# Fitting a nanobody to a helical surface of a type II secretion protein

The surface this nanobody covers is mostly helical, with a patch of hydrophobic side chains bordered by arginines and acidic residues. It belongs to a type II secretion system F family protein from an Armatimonadota bacterium, and the sequence used may be just one domain. All structures and binding effects described here are computed, and none has been measured.

Target sequence: MTVSPTELDDFTRAFSSRVDSGESLTAVLGTLATTATNPTLSQAAADLVNDLRGGATLSQGMAKHPSVFDDEYRTVIRRGEATGRLDDALRILA

Starting nanobody: QVQLQESGGGLVQAGGSLRLSCATSTHLSSIFMMAWFRQAPGKEREFVAVLSATGRRIDYANSVKNRFTISRDNAKNTVYLQMNSLKPEDTAVYYCAAIDRLTETYDESDVDNWGQGTQVTVSS

Structure prediction before any mutation:
């Protein structure tokens, strides 16, 4: 099932809000996996939790889901990781 | 460090138009905010326009609203400033700027990298 721009925007806004509140990435993504109504997006979030627990970066995990997180999305995330500003990166994407 | 190179400046009559270009050494999506600033003789460098990494956040100084348009071409790693209805007051050196964080104040102290500048001269 294709993830619509609106669905990705909603996902990203929720992601950003929870990161801003201080929750860990795995906790945030675990919640998003259960609350996302689009099954492709729910599965991508669940896979990201597993990737992070396995030692991958968020952008590395997102690269496995290019139909959800395109090159632009992942490039902004990678910059956020490199600079320690993932919160800004998510806010820019939202 | 990202490198920024401005071009497109020159002499133009009042009421005319000019388009500035800023080529970047990296993908535009890897720069959180790209901005234009300008510095007229004897004045402080001032904010002109800004565009975020996704292109969805755009803002302008009040003095240039509805006359200037910031845009980008990701394939060319280039940001543009289209300047219409130019006035002698727009005469300045125009600088491209990279801001590697999300900010809403657009102060020159927020800028991480500056271009070398391009002169725009608007004659009456």

Numbering is sequential along each chain and follows no antibody scheme. Mutations are always in the nanobody, whose binding loops are CDR1, CDR2 and CDR3. Each variant is made from and compared with the parent sequence, meaning the best design so far.

## 1. S30R and R57S

S30 in CDR1 grazes target T75 and R79, while R57 in CDR2 hydrogen-bonds to the backbone of target R91. What happens when serine and arginine trade places?

Result: The variant is predicted to bind much more weakly. It has no reliable modelled position on the target. Repulsion from target R79 or loss of the hydrogen bond could be responsible.

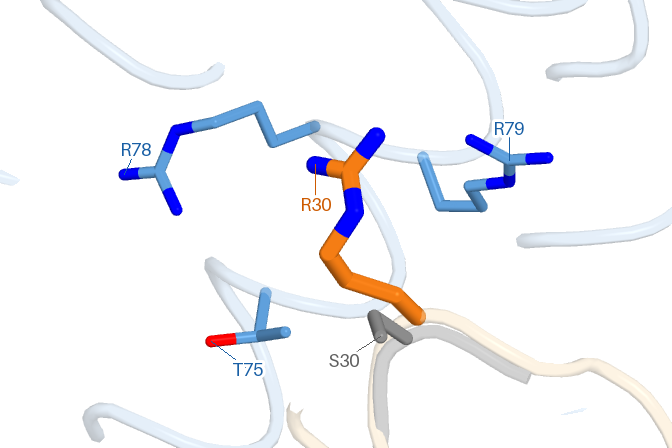
S30R is overlaid on the parent's pose, with the old side chain gray, the new one orange and target T75, R78 and R79 blue. In every panel, a dashed line is a polar contact in that particular model; the discussion ignores those that don't recur across predictions.

## 2. R56G and R57G

R56, beside R57, forms a salt bridge with target D9 and a hydrogen bond to the backbone of target L93. What if both arginines become glycine?

Result: Predicted binding is greatly reduced. The pose is uncertain, but glycine cannot form a salt bridge, and two in a row may loosen CDR2.

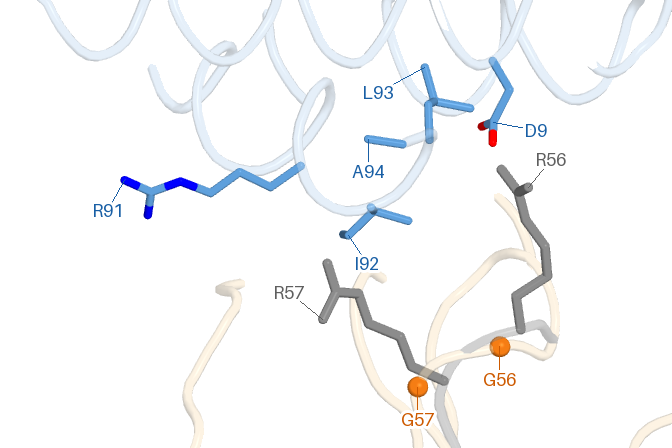
R56G and R57G are shown with target D9, R91 and L93.

## 3. F32D

F32 in CDR1 nestles among target R79, G80, D88, A89 and I92. How does aspartate fare here?

Result: The mutation is computed to be strongly unfavorable, and no dependable complex emerges. A small charged group probably cannot replace the ring's nonpolar contacts, and target D88 may repel it.

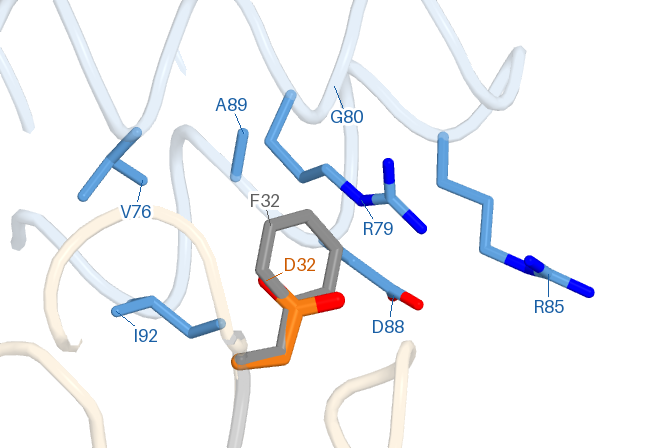
F32D is overlaid on the parent's pose among target R79, G80, D88, A89 and I92.

## 4. S29E and F32W

S29 in CDR1 rests against target T75, and F32 lies between target R79 and I92. What do the larger glutamate and tryptophan do?

Result: The predicted effect is strongly negative. The nanobody cannot be placed with confidence. Tryptophan may be too bulky, or glutamate may be repelled by target E72.

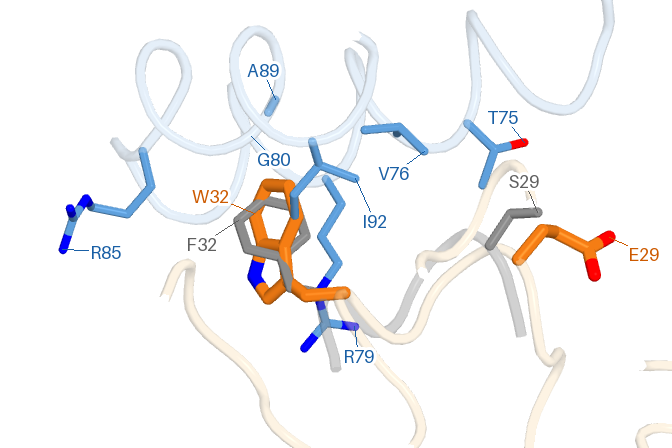
S29E and F32W appear with target T75, V76, R79 and I92.

## 5. R57W and L102E

R57 bonds to the backbone of target R91. L102 in CDR3 leans on target D88 and R91, and its backbone hydrogen-bonds to that aspartate. How do tryptophan and glutamate compare?

Result: The pair is predicted to be very damaging, and its geometry is unresolved. Placing an acid beside target D88 is a plausible cause, though losing R57 may also matter.

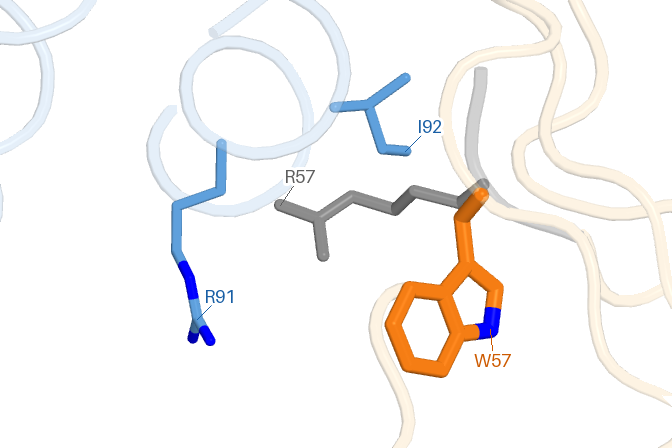
R57W is overlaid on the parent's pose beside target R91 and I92.

## 6. R101D

R101 in CDR3 lies against target R85. What does reversing its charge do?

Result: Predicted binding falls sharply. An acid might seem a natural partner for target R85, and there is no trustworthy pose to explain the drop. Repulsion from nearby target D88 is one possibility.

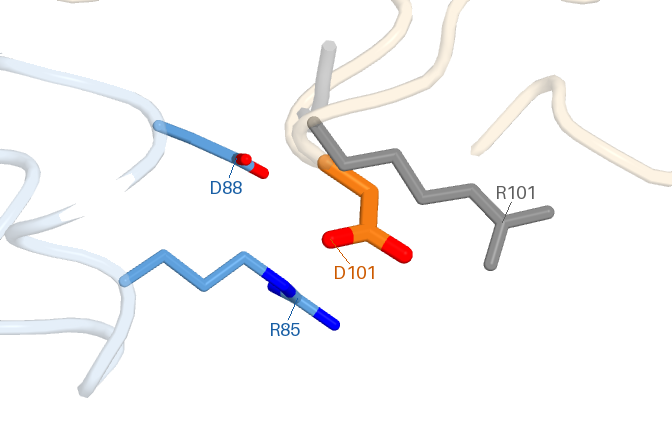
R101D is overlaid on the parent's pose near target R85 and D88.

## 7. R56W and R101H

R56 pairs with target D9, and R101 touches target R85. What if tryptophan and histidine replace them?

Result: This variant is predicted to bind far more weakly, with no settled pose. Removing two positive charges near target D9 and D88 may be costly, but the mutations cannot be judged separately.

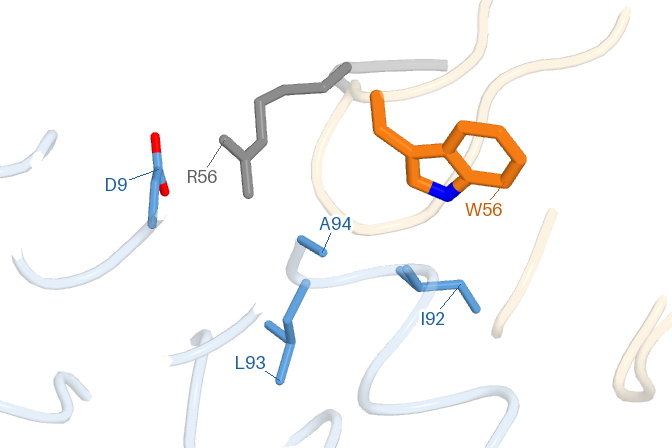
R56W is overlaid on the parent's pose near target D9, I92, L93 and A94.

## 8. L102F

L102 contacts target D88 and R91. How does an aromatic ring fare in its place?

Result: Predicted binding is improved, and this variant becomes the parent sequence. F102 keeps those contacts and the backbone hydrogen bond, and also reaches target I92, as does the nanobody's M33. The larger side chain probably helps by covering more of the hydrophobic patch.

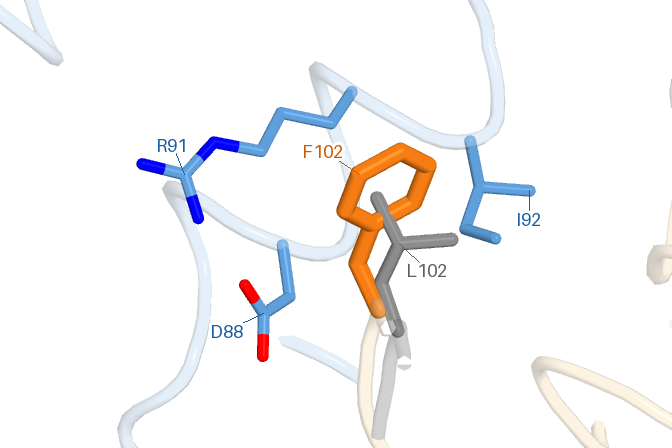
L102F is shown with target D88, R91 and I92.

## 9. S30N and T54Y

S30 skims target T75 and R79, and T54 in CDR2 now only brushes target E72, I92 and L93. What do asparagine and tyrosine change?

Result: The variant is predicted to bind more tightly, and both mutations join L102F in the parent sequence. The N30 backbone hydrogen-bonds to target R79. Y54 lies against target E72, Y73 and L93, and both its backbone and the nanobody's S29 hydrogen-bond to that glutamate. Tyrosine may fill space that threonine leaves open, although this variant alone cannot assign credit.

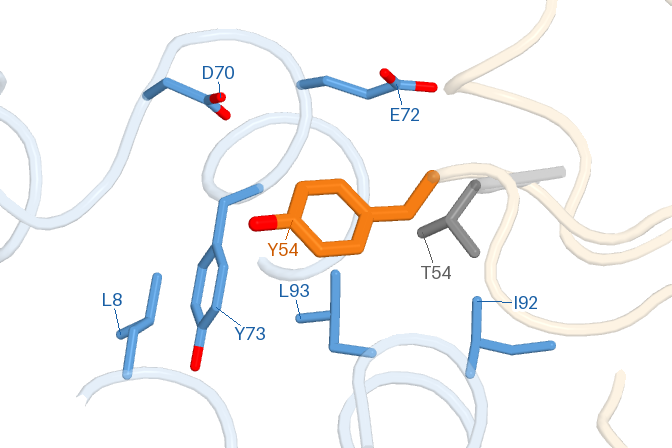
T54Y is shown with target E72, Y73, I92 and L93.

## 10. S29Y and A53M

S29 now hydrogen-bonds to target E72 and touches target T75. A53 in CDR2 makes slight contact with target E72, V76 and I92. What happens when both grow?

Result: The change is computed to be highly unfavorable. No clear pose is found, and crowding at either position is a reasonable guess.

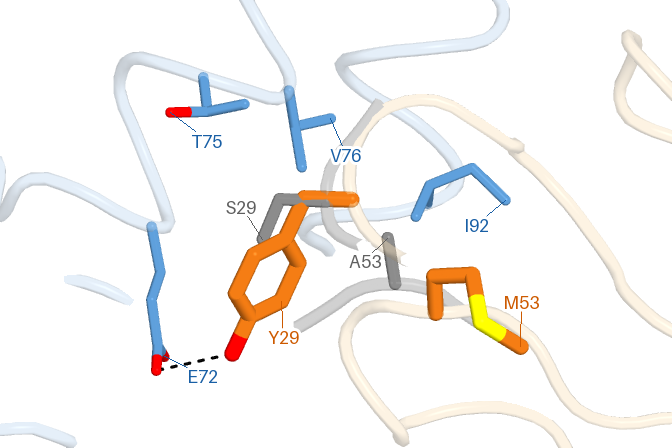
S29Y and A53M appear with target E72, T75, V76 and I92.

## 11. S29D and R56S

S29 bonds to target E72, while R56 pairs with target D9 but sits near the like charge of target R13. How do aspartate and serine fare?

Result: Predicted binding is reduced. D29 puts a negative charge beside target E72, and S56 trades the salt bridge for a hydrogen bond to the backbone of target I92. Target E72 also loses its hydrogen bond with nanobody Y54 and its salt bridge with nanobody framework residue R72. Disruption around either target acid could explain the decline.

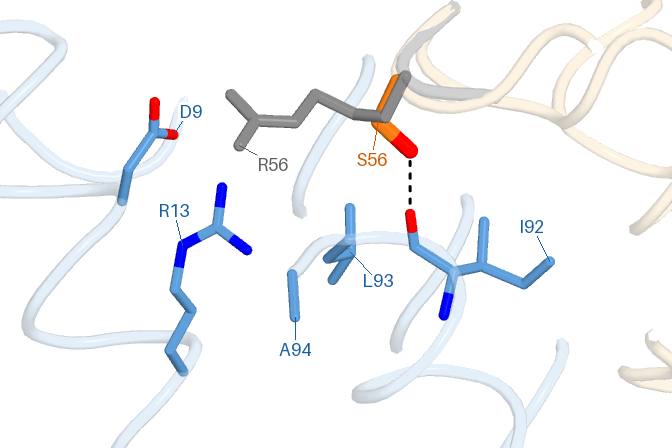
R56S is shown with target D9, R13 and I92.

## 12. S52P

S52 in CDR2 sits against target I92. What does proline do here?

Result: It is predicted to be severely damaging. P52 still touches target I92, but nanobody S29 and Y54 lose their hydrogen bonds to target E72, and nanobody F32 loses contact with target V76. Proline's constrained backbone may reshape the loop and shift the interface.

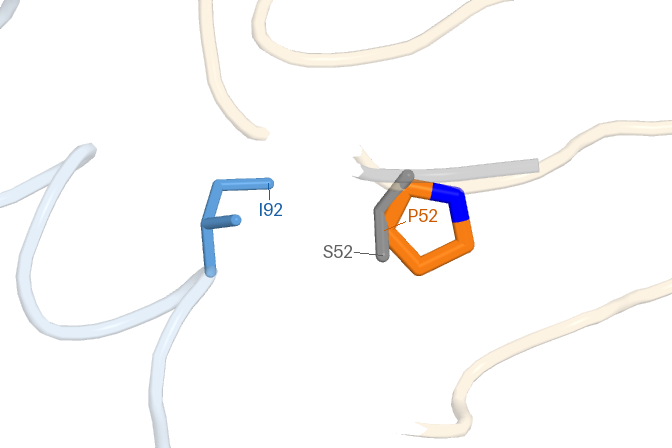
S52P is shown beside target I92.

## 13. S29L and A53P

S29 contacts target E72 and T75, and A53 lightly meets target E72, V76 and I92. What if they become leucine and proline?

Result: The predicted effect is large and negative, with the binding geometry left uncertain. Leucine cannot make serine's side-chain hydrogen bond, and proline may distort CDR2.

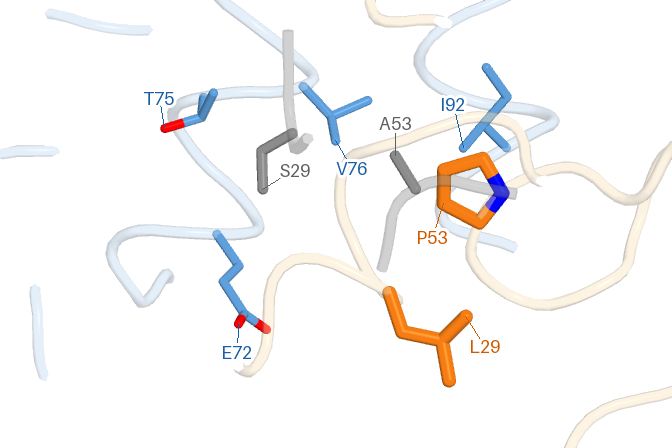
S29L and A53P appear with target E72, T75, V76 and I92.

## 14. M33V and R57D

M33 in CDR1 rests on target I92, while R57 now only grazes target R91 and A94. How do valine and aspartate compare?

Result: Binding is predicted to be much weaker, and no convincing pose emerges. Valine may fall short of target I92, or aspartate may be unwelcome near the target's acids.

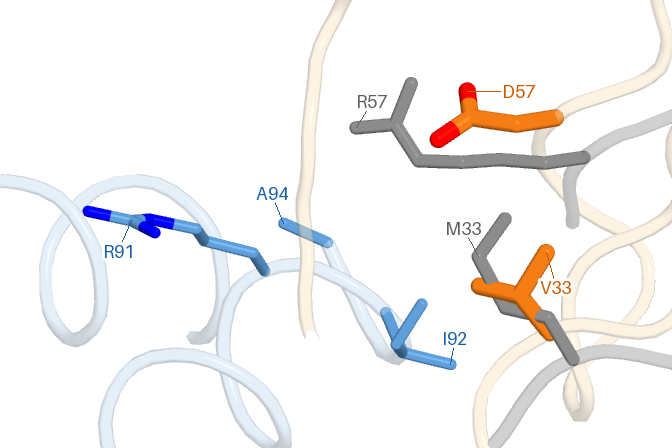
M33V and R57D appear with target R91, I92 and A94.

## 15. F32Y

F32 is now surrounded by target V76, R79, D88, A89 and I92. What does adding a hydroxyl do?

Result: The mutation is computed to be unfavorable. Y32 keeps these contacts and hydrogen-bonds to the backbones of target V76 and G80, but nanobody S29, though still touching target E72, loses its hydrogen bond there. The new bonds may not repay that loss and the cost of burying a polar group.

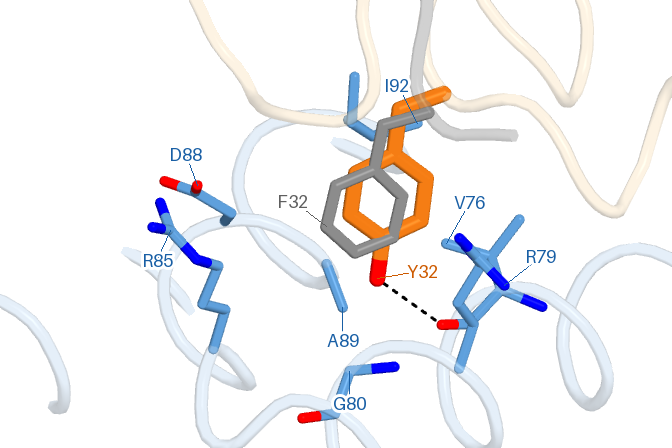
F32Y is shown among target V76, R79, G80, D88, A89 and I92.

## 16. N30G

N30 hydrogen-bonds through its backbone to target R79. What happens without its side chain?

Result: Predicted binding is essentially unchanged, and the parent sequence keeps N30. G30 loses the bond and only brushes target T75 and R79, while nanobody S29 and R56 gain contact with target E72 and L93, respectively. This suggests that T54Y supplies most of the gain in variant 9.

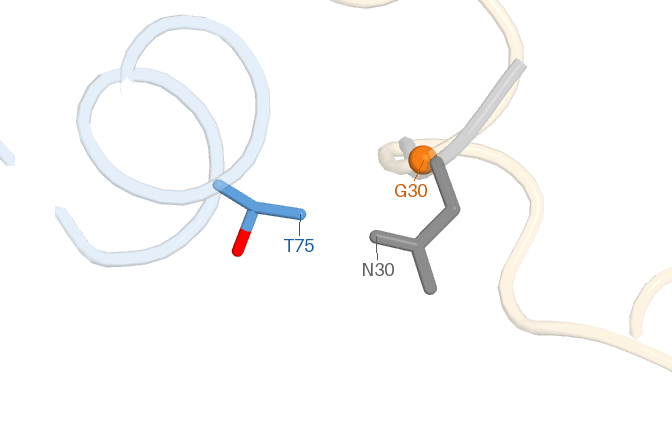
N30G is shown near target T75.

## What this target wants from a binder

The best design carries S30N, T54Y and L102F. It has a confidently modelled interface and is predicted to bind much more tightly than the starting nanobody.

Final sequence: QVQLQESGGGLVQAGGSLRLSCATSTHLSNIFMMAWFRQAPGKEREFVAVLSAYGRRIDYANSVKNRFTISRDNAKNTVYLQMNSLKPEDTAVYYCAAIDRFTETYDESDVDNWGQGTQVTVSS

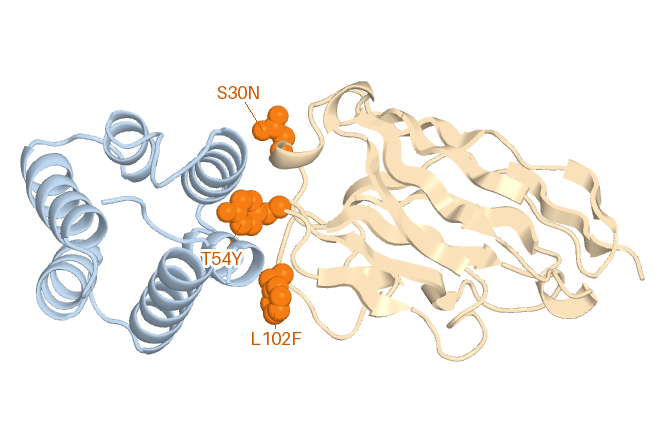
The final complex shows the target in pale blue and the nanobody in pale orange, with the S30N, T54Y and L102F side chains as orange spheres.

The predictions favor aromatic side chains over the hydrophobic patch around target V76, I92 and L93. The nanobody supplies F32, Y54 and F102, supported by M33 and S52. Position 32 prefers phenylalanine to aspartate and even to tyrosine, despite tyrosine's extra hydrogen bonds.

Around that patch, the favored design matches the target's charges. Nanobody R56, R72, D100 and R101 form salt bridges with target D9, E72, R79 and D88, respectively. A small, neutral serine at nanobody position 29 hydrogen-bonds to target E72, while position 30 accepts asparagine or glycine.

The predictions argue against aspartate at nanobody positions 32 and 101, and against proline at 52. Every variant that replaces S29, M33, A53, R56 or R57 is also predicted to bind more weakly. Those residues are only ever changed alongside another, so keeping them is prudent, although their individual contributions remain uncertain.